# Fitting a minibinder to a DUF1697 domain

A histidine stands out from a strand of the target, a DUF1697 domain-containing protein, amid loops that meet a 66-residue minibinder. Every structure and outcome here is a model's prediction, with no experiment behind it.

Target sequence: MTRSVLLLRAVNVSGRNSVPMARLREMLATETDLAEVSTYIASGNILCATPTNPAASCAAVHEAIEAEFGVKTPVIHRDHAQLVASEKAQPFPDGEEKYVHAMFLEAACRADAVEVLEDRLQPGESLALVDDDLWIDYGSGGVHSTKLTKAVLDRALGVAGTARNLRTVRKLIDLTA

Starting binder: MEELIRKSKEAPGDVVLISDDEIALSYYFEYDGKEYTAQAVRKGDNIITYFYDNIDQELIYLFSIQ

Folding the sequences together gives this model.
Amino acid sequence: MTRSVLLLRAVNVSGRNSVPMARLREMLATETDLAEVSTYIASGNILCATPTNPAASCAAVHEAIEAEFGVKTPVIHRDHAQLVASEKAQPFPDGEEKYVHAMFLEAACRADAVEVLEDRLQPGESLALVDDDLWIDYGSGGVHSTKLTKAVLDRALGVAGTARNLRTVRKLIDLTA
Amino acid sequence: MEELIRKSKEAPGDVVLISDDEIALSYYFEYDGKEYTAQAVRKGDNIITYFYDNIDQELIYLFSIQ
Repeated sequence: MTRSVLLLRAVNVSGRNSVPMARLREMLATETDLAEVSTYIASGNILCATPTNPAASCAAVHEAIEAEFGVKTPVIHRDHAQLVASEKAQPFPDGEEKYVHAMFLEAACRADAVEVLEDRLQPGESLALVDDDLWIDYGSGGVHSTKLTKAVLDRALGVAGTARNLRTVRKLIDLTA
Repeated sequence: MEELIRKSKEAPGDVVLISDDEIALSYYFEYDGKEYTAQAVRKGDNIITYFYDNIDQELIYLFSIQ
């Protein structure tokens, strides 16, 4: 049986949105019906057996995290097959792992999102939408000059998303297998 | 501290969107059997790098670079 990941957004950042992973694992074991729970790194990658109803599980985890930690975060589900398909379809396979990111969206984005975002790209940046995953290659210039800020992305997409670099995505593929 | 900085540079960073004008690269690494997070937070022309112990989420160190 393959597994899934539930992805959190902007937890454990700059002394804000503190969600210590050991406490998270304990809370999930007692307050949710997720099975085979573990976590990978402090960005909030919750590994579990694939839920019967992922949307309901994401909602329950969202509520439980807010109740326990006082943190409001989107909770975004991907199973192993979704992660594999996304990584295989993304158009930057030769890009550097530290510059290539997947932004996992909680729902389908606005129809014109890619067109709007393409107008904000800096030289060397590229992006492409694969299902509900926005893949971004920040390029060798890195994120220092990017204009793809939270406000720009949230407004253009119309939905929340959370980003992971390609090295993390590949690790999640392995961990959900 | 110099070893923690060195180890953080070996990890690729995740982009974290904090606010309208704050973007971070978050690096997740191990040193001496403990997990750490380093975050280079860009606000305008300034970058402040924070180091955290992942167990207690306690700030260990910070420094500024331009």

That histidine is the target's His101, which hydrogen-bonds to the backbone of binder Gly13 and Val15. Each mutant is built on and compared with the incumbent, the best design so far. All swaps are in the binder.

## S26T, Y27K, T37A and N54T

With S26T, Y27K, T37A and N54T, would the complex be more or less stable?

Prediction: More stable, so this mutant becomes the incumbent.

Binder Thr26 reaches the target's Val13, and Thr54 settles against the target's Ala42, which Asn54 only grazed. Ala37 loses a faint contact, and position 27 stays clear. Threonine suits strands and offers a methyl to nonpolar neighbors, which may help, though no swap is isolated.

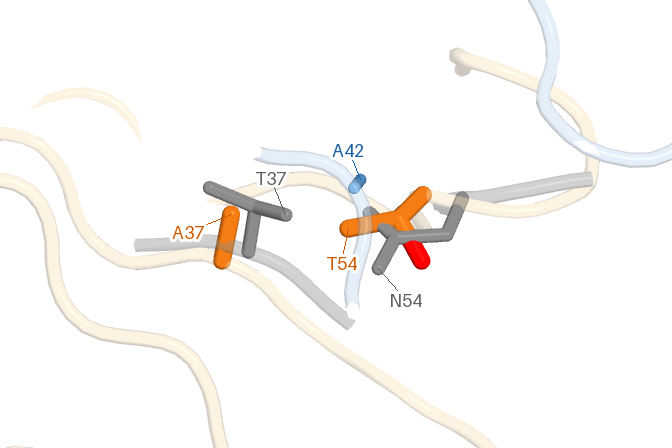
N54T and T37A near target Ala42, with old side chains gray, new ones orange and target residues blue. Each close-up shows one of several predicted models, with close polar atoms joined by dashes; the text follows the consensus of the predictions, so the two can differ.

## G13N, V15W, D20Y and I47T

Would I regret ordering G13N, V15W, D20Y and I47T, binding-wise?

Prediction: Probably; binding gets far worse.

The mutant cannot be placed reliably, so its contacts are unknown. In the incumbent, binder Gly13 and Val15 hold the target's His101, Asp20 pairs with its Lys150, and Ile47 leans on its His144. Bulky tryptophan at 15 is one suspect among several.

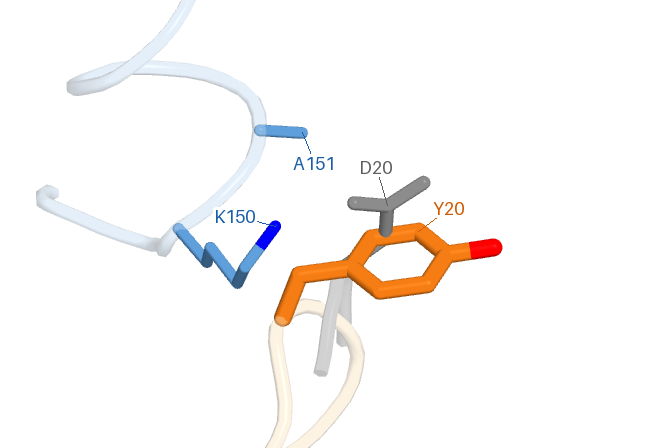
D20Y laid onto the earlier pose, near target Lys150 and Ala151.

## G13Y, V15I, S19D and Q57A

Is the G13Y, V15I, S19D and Q57A mutant affinity-enhancing, affinity-reducing or neutral?

Prediction: Strongly affinity-reducing.

Binder Tyr13 loses glycine's backbone hydrogen bonds to the target's His101 and Asn165, and Ala57 cannot keep glutamine's bonds to the target's Asn12 and Ser18. Ile15 retains valine's contacts, while Asp19 stays peripheral. The lost bonds are a plausible cause.

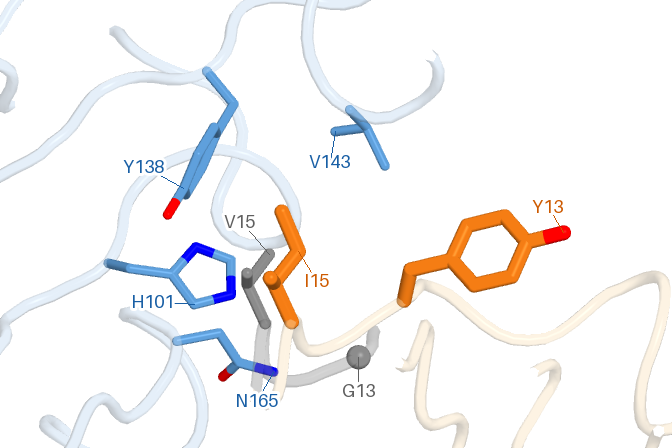
V15I and G13Y among target His101, Tyr138, Val143 and Asn165.

## A11E and A24P

Do A11E and A24P disrupt association with the target?

Prediction: Yes, severely.

Binder Glu11 gains a salt bridge to the target's Arg167, but Pro24 loses alanine's light touch on the target's Val13 and Val143. Binder Thr26 and Gln39 also let go of that Val13. Proline lacks a backbone NH and may distort the second strand.

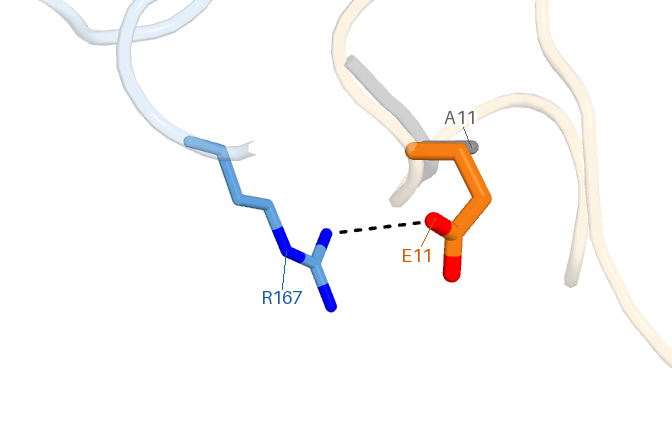
A11E beside target Arg167.

## E22F and A24N

How does the mutant with E22F and A24N fare against the incumbent?

Prediction: It fares far worse.

No dependable binding arrangement emerges. Phenylalanine cannot keep binder Glu22's salt bridge to the target's Arg16, and asparagine brings a larger, polar group near the target's Val13 and Val143. Either could be responsible.

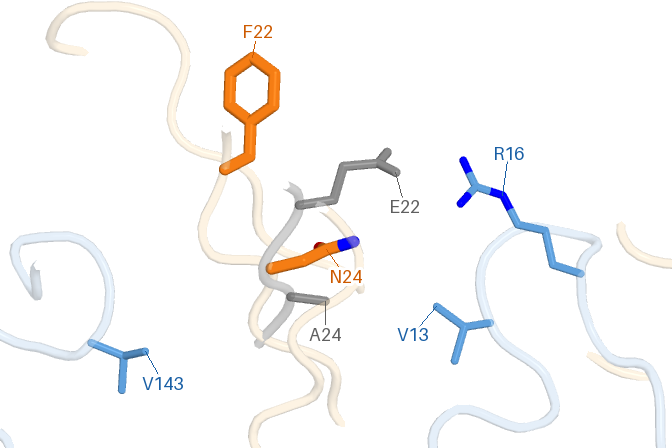
A24N and E22F with target Val13, Arg16 and Val143.

## L17F, I23Q, Q39D and Q57D

Would L17F, I23Q, Q39D and Q57D make the complex more or less stable?

Prediction: About equally stable, and the incumbent stays.

Binder Phe17 keeps leucine's contacts and adds the target's Thr149. Gln23 trades nonpolar contact for a hydrogen bond to the backbone of target Val143. Asp39 holds the target's Ser14 but releases Asn12, while Asp57 leaves that Asn12 for a salt bridge with target Arg25. Gains and losses may cancel.

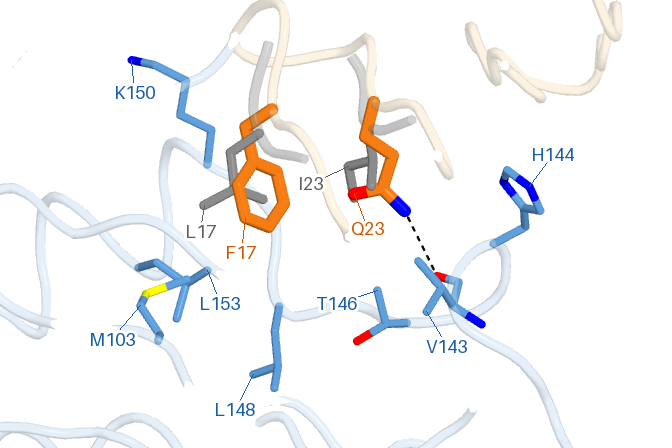
L17F and I23Q near target Val143, Lys150 and Leu153.

## Y28I and F29Y

Are Y28I and F29Y swaps I would regret ordering?

Prediction: No, binding improves, and both are carried forward.

Binder Ile28 rests against the target's Ile41, Ala42 and Ser43, as tyrosine did, and position 29 makes no lasting contact either way. The contacts do not explain the gain, though isoleucine's preference for strands might contribute.

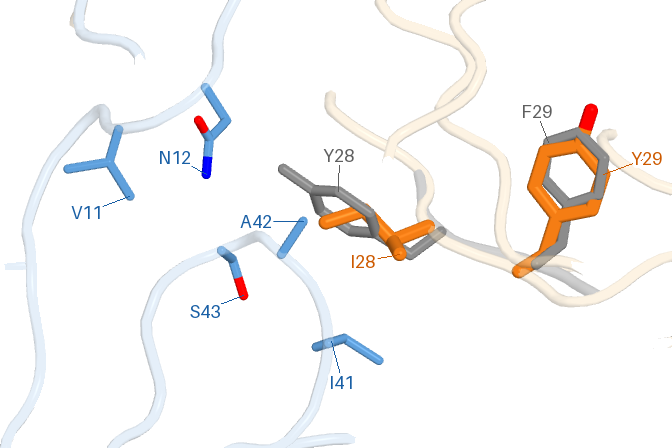
Y28I and F29Y near target Ile41, Ala42 and Ser43.

## I23L and A24D

Do I23L and A24D enhance affinity, reduce it or leave it alone?

Prediction: They reduce it sharply.

The model finds no trustworthy placement. Binder Ile23 had lain against the target's Val143 and Thr149, and Ala24 close to its Val13 and Val143. Desolvating aspartate between valines would be costly. Alongside the proline and asparagine mutants, this suggests position 24 prefers alanine, although none changes it alone.

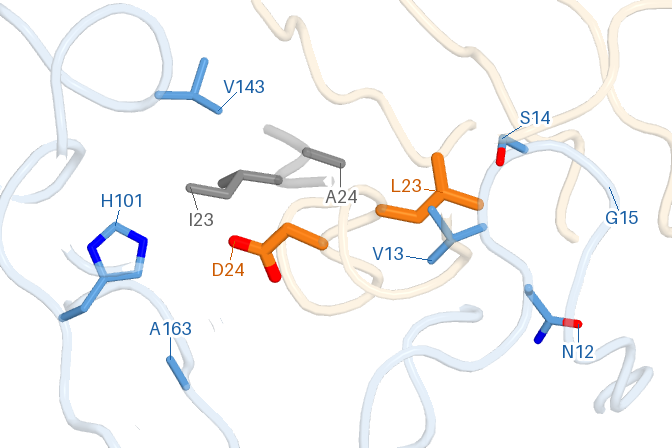
I23L and A24D laid onto the earlier pose, near target Val13, His101 and Val143.

## D53R and E58D

Is association disrupted by D53R and E58D?

Prediction: No, it is promoted, and this mutant takes over as incumbent.

Binder Glu58 had no lasting contact, but the shorter Asp58 nestles against the target's Pro20 and Met21 and hydrogen-bonds to the backbone of Met21 and Ala22. Aspartate is well suited to capping the start of a helix like this one. Binder Asp56 also gains a salt bridge to target Arg25. Arg53 stays off the target, but could contribute indirectly.

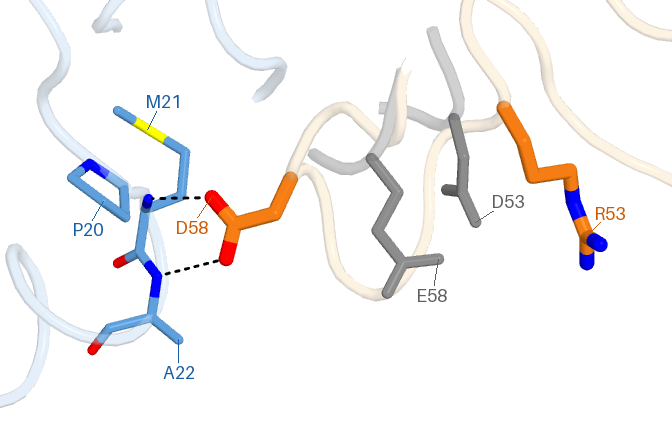
E58D and D53R with target Pro20, Met21 and Ala22, the old binder laid onto the new pose.

## I18V and R42Q

How do I18V and R42Q compare with the incumbent?

Prediction: They fare about equally and are not adopted.

Binder Val18 only brushes the target's Val13, where isoleucine made firmer contact. Gln42 keeps arginine's hold on the target's His144 but drops its bonds to the backbone of Val143 and Thr146. Both trims seem tolerable, perhaps helped by a salt bridge from binder Asp20 to target Lys150.

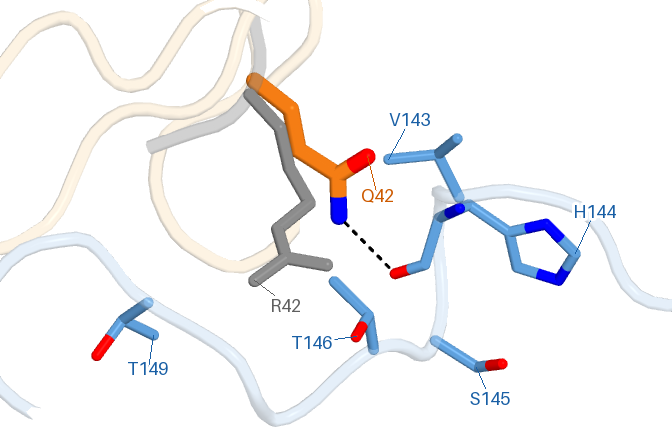
R42Q beside the target loop containing Val143, His144 and Thr146.

## D14H, V15I, I18L and S19V

If D14H, V15I, I18L and S19V went in, would the complex gain or lose stability?

Prediction: It would be far less stable.

The binder shifts. Its His14 loses aspartate's hydrogen bonds to the target's Asn165, and its Gly13 and Ile15 lose their backbone bonds to target His101. Leu18 slips off the target's Val13, while Val19 stays marginal. The first strand appears to need a precise fit.

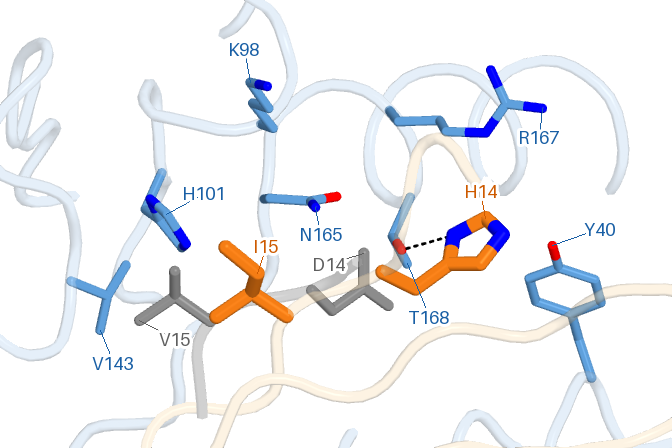
D14H and V15I near target His101, Asn165 and Thr168, the old binder laid onto the new pose.

## S19D and Q57M

Would ordering S19D and Q57M be cause for regret?

Prediction: Probably; binding is much weaker.

Binder Met57 covers the same patch as glutamine but cannot reproduce its hydrogen bonds to the target's Thr39 and Ile41. Asp19 gains a salt bridge to the target's Arg16. Unsatisfied polar groups may explain the drop, though S19D could share the blame.

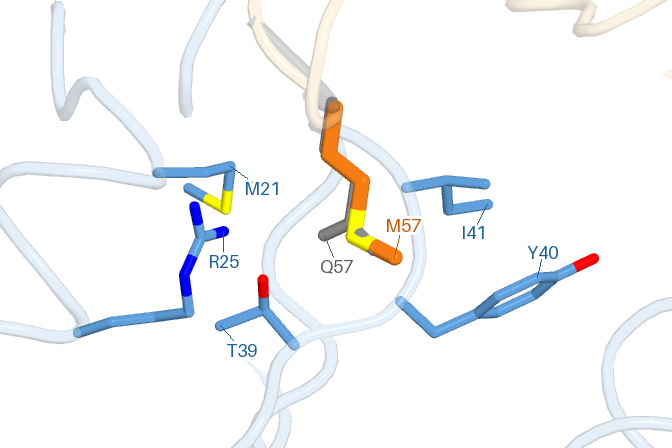
Q57M against target Met21, Thr39, Tyr40 and Ile41.

## I18S and L59V

Should I18S and L59V be classed as affinity-enhancing, affinity-reducing or neutral?

Prediction: Affinity-reducing, by a wide margin.

Binder Ile18 sat against the target's Val13, and Leu59 against its Ala42. The smaller replacements hardly reach either. Since valine at 18 is tolerated in another mutant despite loose contact, serine's polarity or the shortening at 59 may matter more.

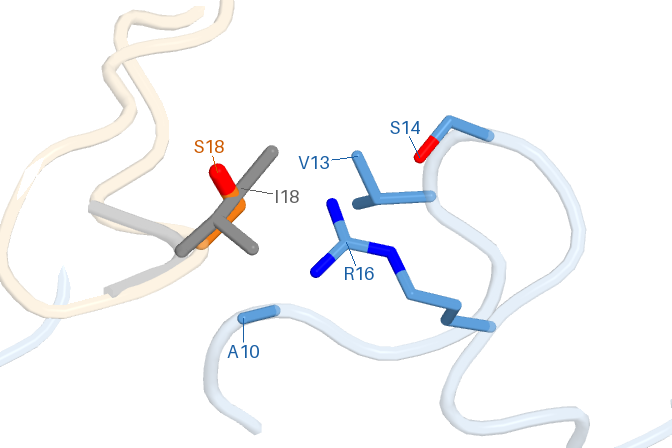
I18S near target Ala10, Val13, Ser14 and Arg16.

## G13A and E22Y

Do G13A and E22Y interfere with association?

Prediction: Yes, it is badly disrupted.

Binder Ala13 still bonds to the target's Asn165, but both it and Val15 lose their backbone bonds to target His101. Tyr22 lies against the target's Arg16 without glutamate's salt bridge. Even a methyl may unsettle the glycine's loop, though the lost charge pair could matter as much.

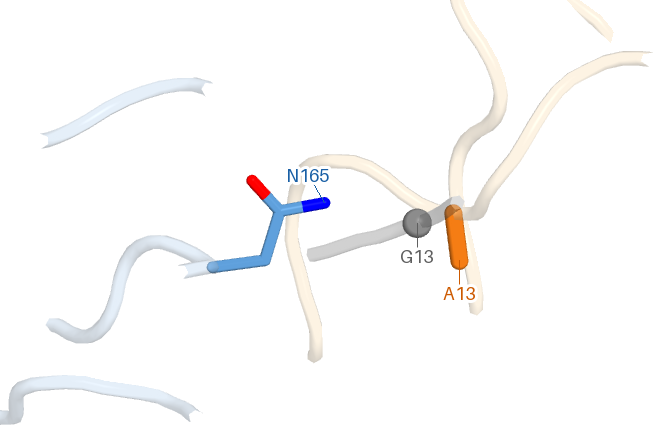
G13A beside target Asn165.

## Y50V and D58T

How does the Y50V and D58T mutant measure up to the incumbent?

Prediction: It fares much worse.

Binder Val50 no longer reaches the target's Ser14, and Thr58 gives up all of aspartate's contacts with target Pro20, Met21 and Ala22. This fits the idea that aspartate caps that helix, without separating the two swaps.

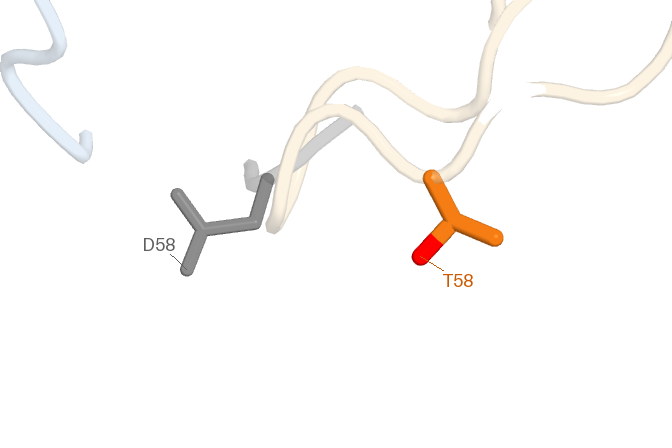
D58T, the old binder laid onto the new pose, with no target residue close enough to draw.

## G13N and I23L

Would the complex be more or less stable with G13N and I23L?

Prediction: Less stable.

Binder Asn13 keeps the backbone bonds to the target's His101 and Asn165, perhaps because asparagine can adopt glycine-like backbone angles. Leu23, however, leaves the target's Val143 and Thr149 and merely skims Thr146. Leucine's different branching may fit poorly, and binder Asp14 also loses its bond to target Thr168.

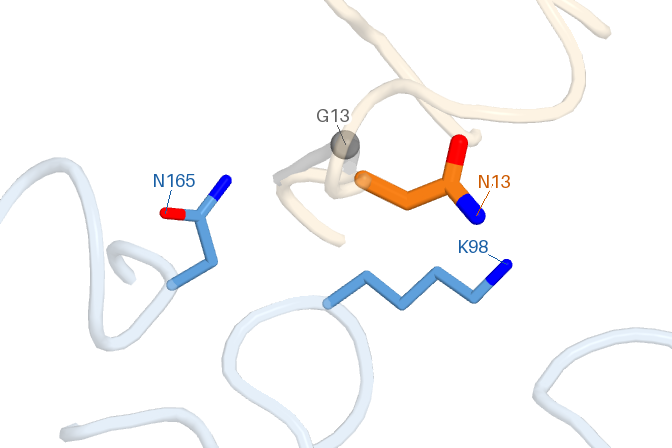
G13N near target Lys98 and Asn165.

## P12E and Q57I

Binding-wise, would I regret P12E and Q57I?

Prediction: Probably; binding falls steeply.

Binder Glu12 keeps proline's contacts and pairs with the target's Arg167, but approaches the like-charged target Glu97. Ile57 abandons glutamine's hydrogen bonds to the target's Thr39 and Ile41, moving to Asn12 and Pro20. As with alanine and methionine, a nonpolar side chain at 57 accompanies a large loss.

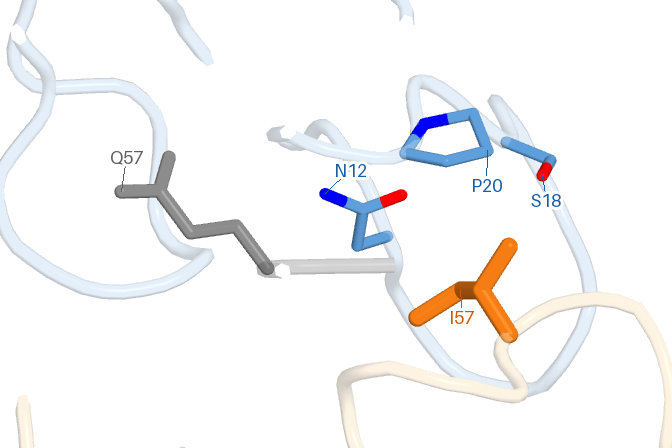
Q57I near target Asn12, Ser18 and Pro20, the old binder laid onto the new pose.

## V15H and D20M

Are V15H and D20M affinity-enhancing, affinity-reducing or neutral?

Prediction: Strongly affinity-reducing.

Binder His15 loses valine's backbone bond to the target's His101 and its snug fit against His101 and Tyr138. Met20 only grazes the target's Ala151, where aspartate sat closely. A polar ring probably suits position 15 poorly, though its effect is not isolated.

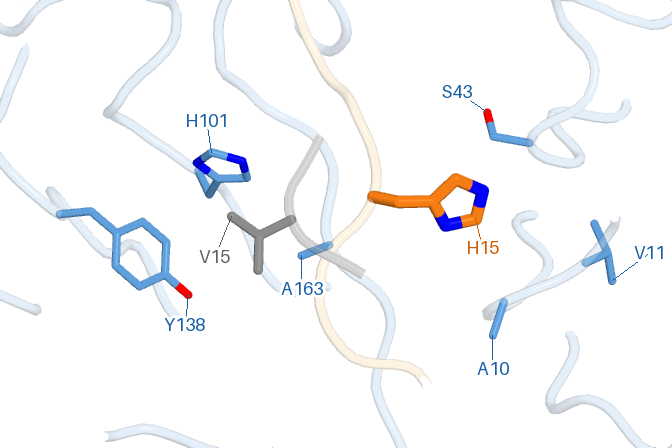
V15H near target His101, Tyr138 and Ala163.

## The resulting design

The best design carries S26T, Y27K, T37A, N54T, Y28I, F29Y, D53R and E58D. It is predicted to bind far better than the start, with a confidently modelled interface.

Final binder: MEELIRKSKEAPGDVVLISDDEIALTKIYEYDGKEYAAQAVRKGDNIITYFYRTIDQDLIYLFSIQ

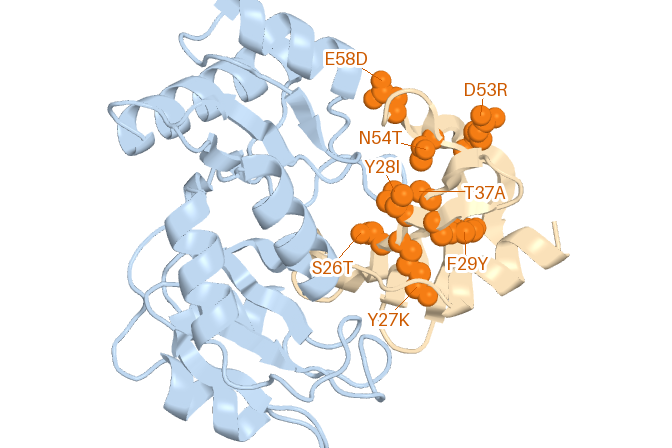
The final complex, target pale blue and binder pale orange, with side chains that differ from the start as orange spheres.

## What does this target want from a binder?

The predictions favor keeping binder Gly13, Asp14 and a compact, nonpolar Val15 against the target's His101 and Asn165. They favor hydrophobic binder side chains at 17, 18, 28 and 59, against target Leu153, Val13, Ile41 and Ala42 respectively, along with isoleucine at 23 and alanine at 24.

Among polar contacts, they favor binder Glu22 facing target Arg16, arginine or glutamine at 42 beside target His144, Gln57 bonding to target Thr39 and Ile41, and Asp58 capping the helix at target Met21.

Because swaps always come in groups, each preference is an inference. The predictions argue against enlarging binder positions 13, 15 or 24, putting an aromatic ring at 22 or a nonpolar residue at 57, and expecting a new salt bridge to repay lost hydrogen bonds at the interface.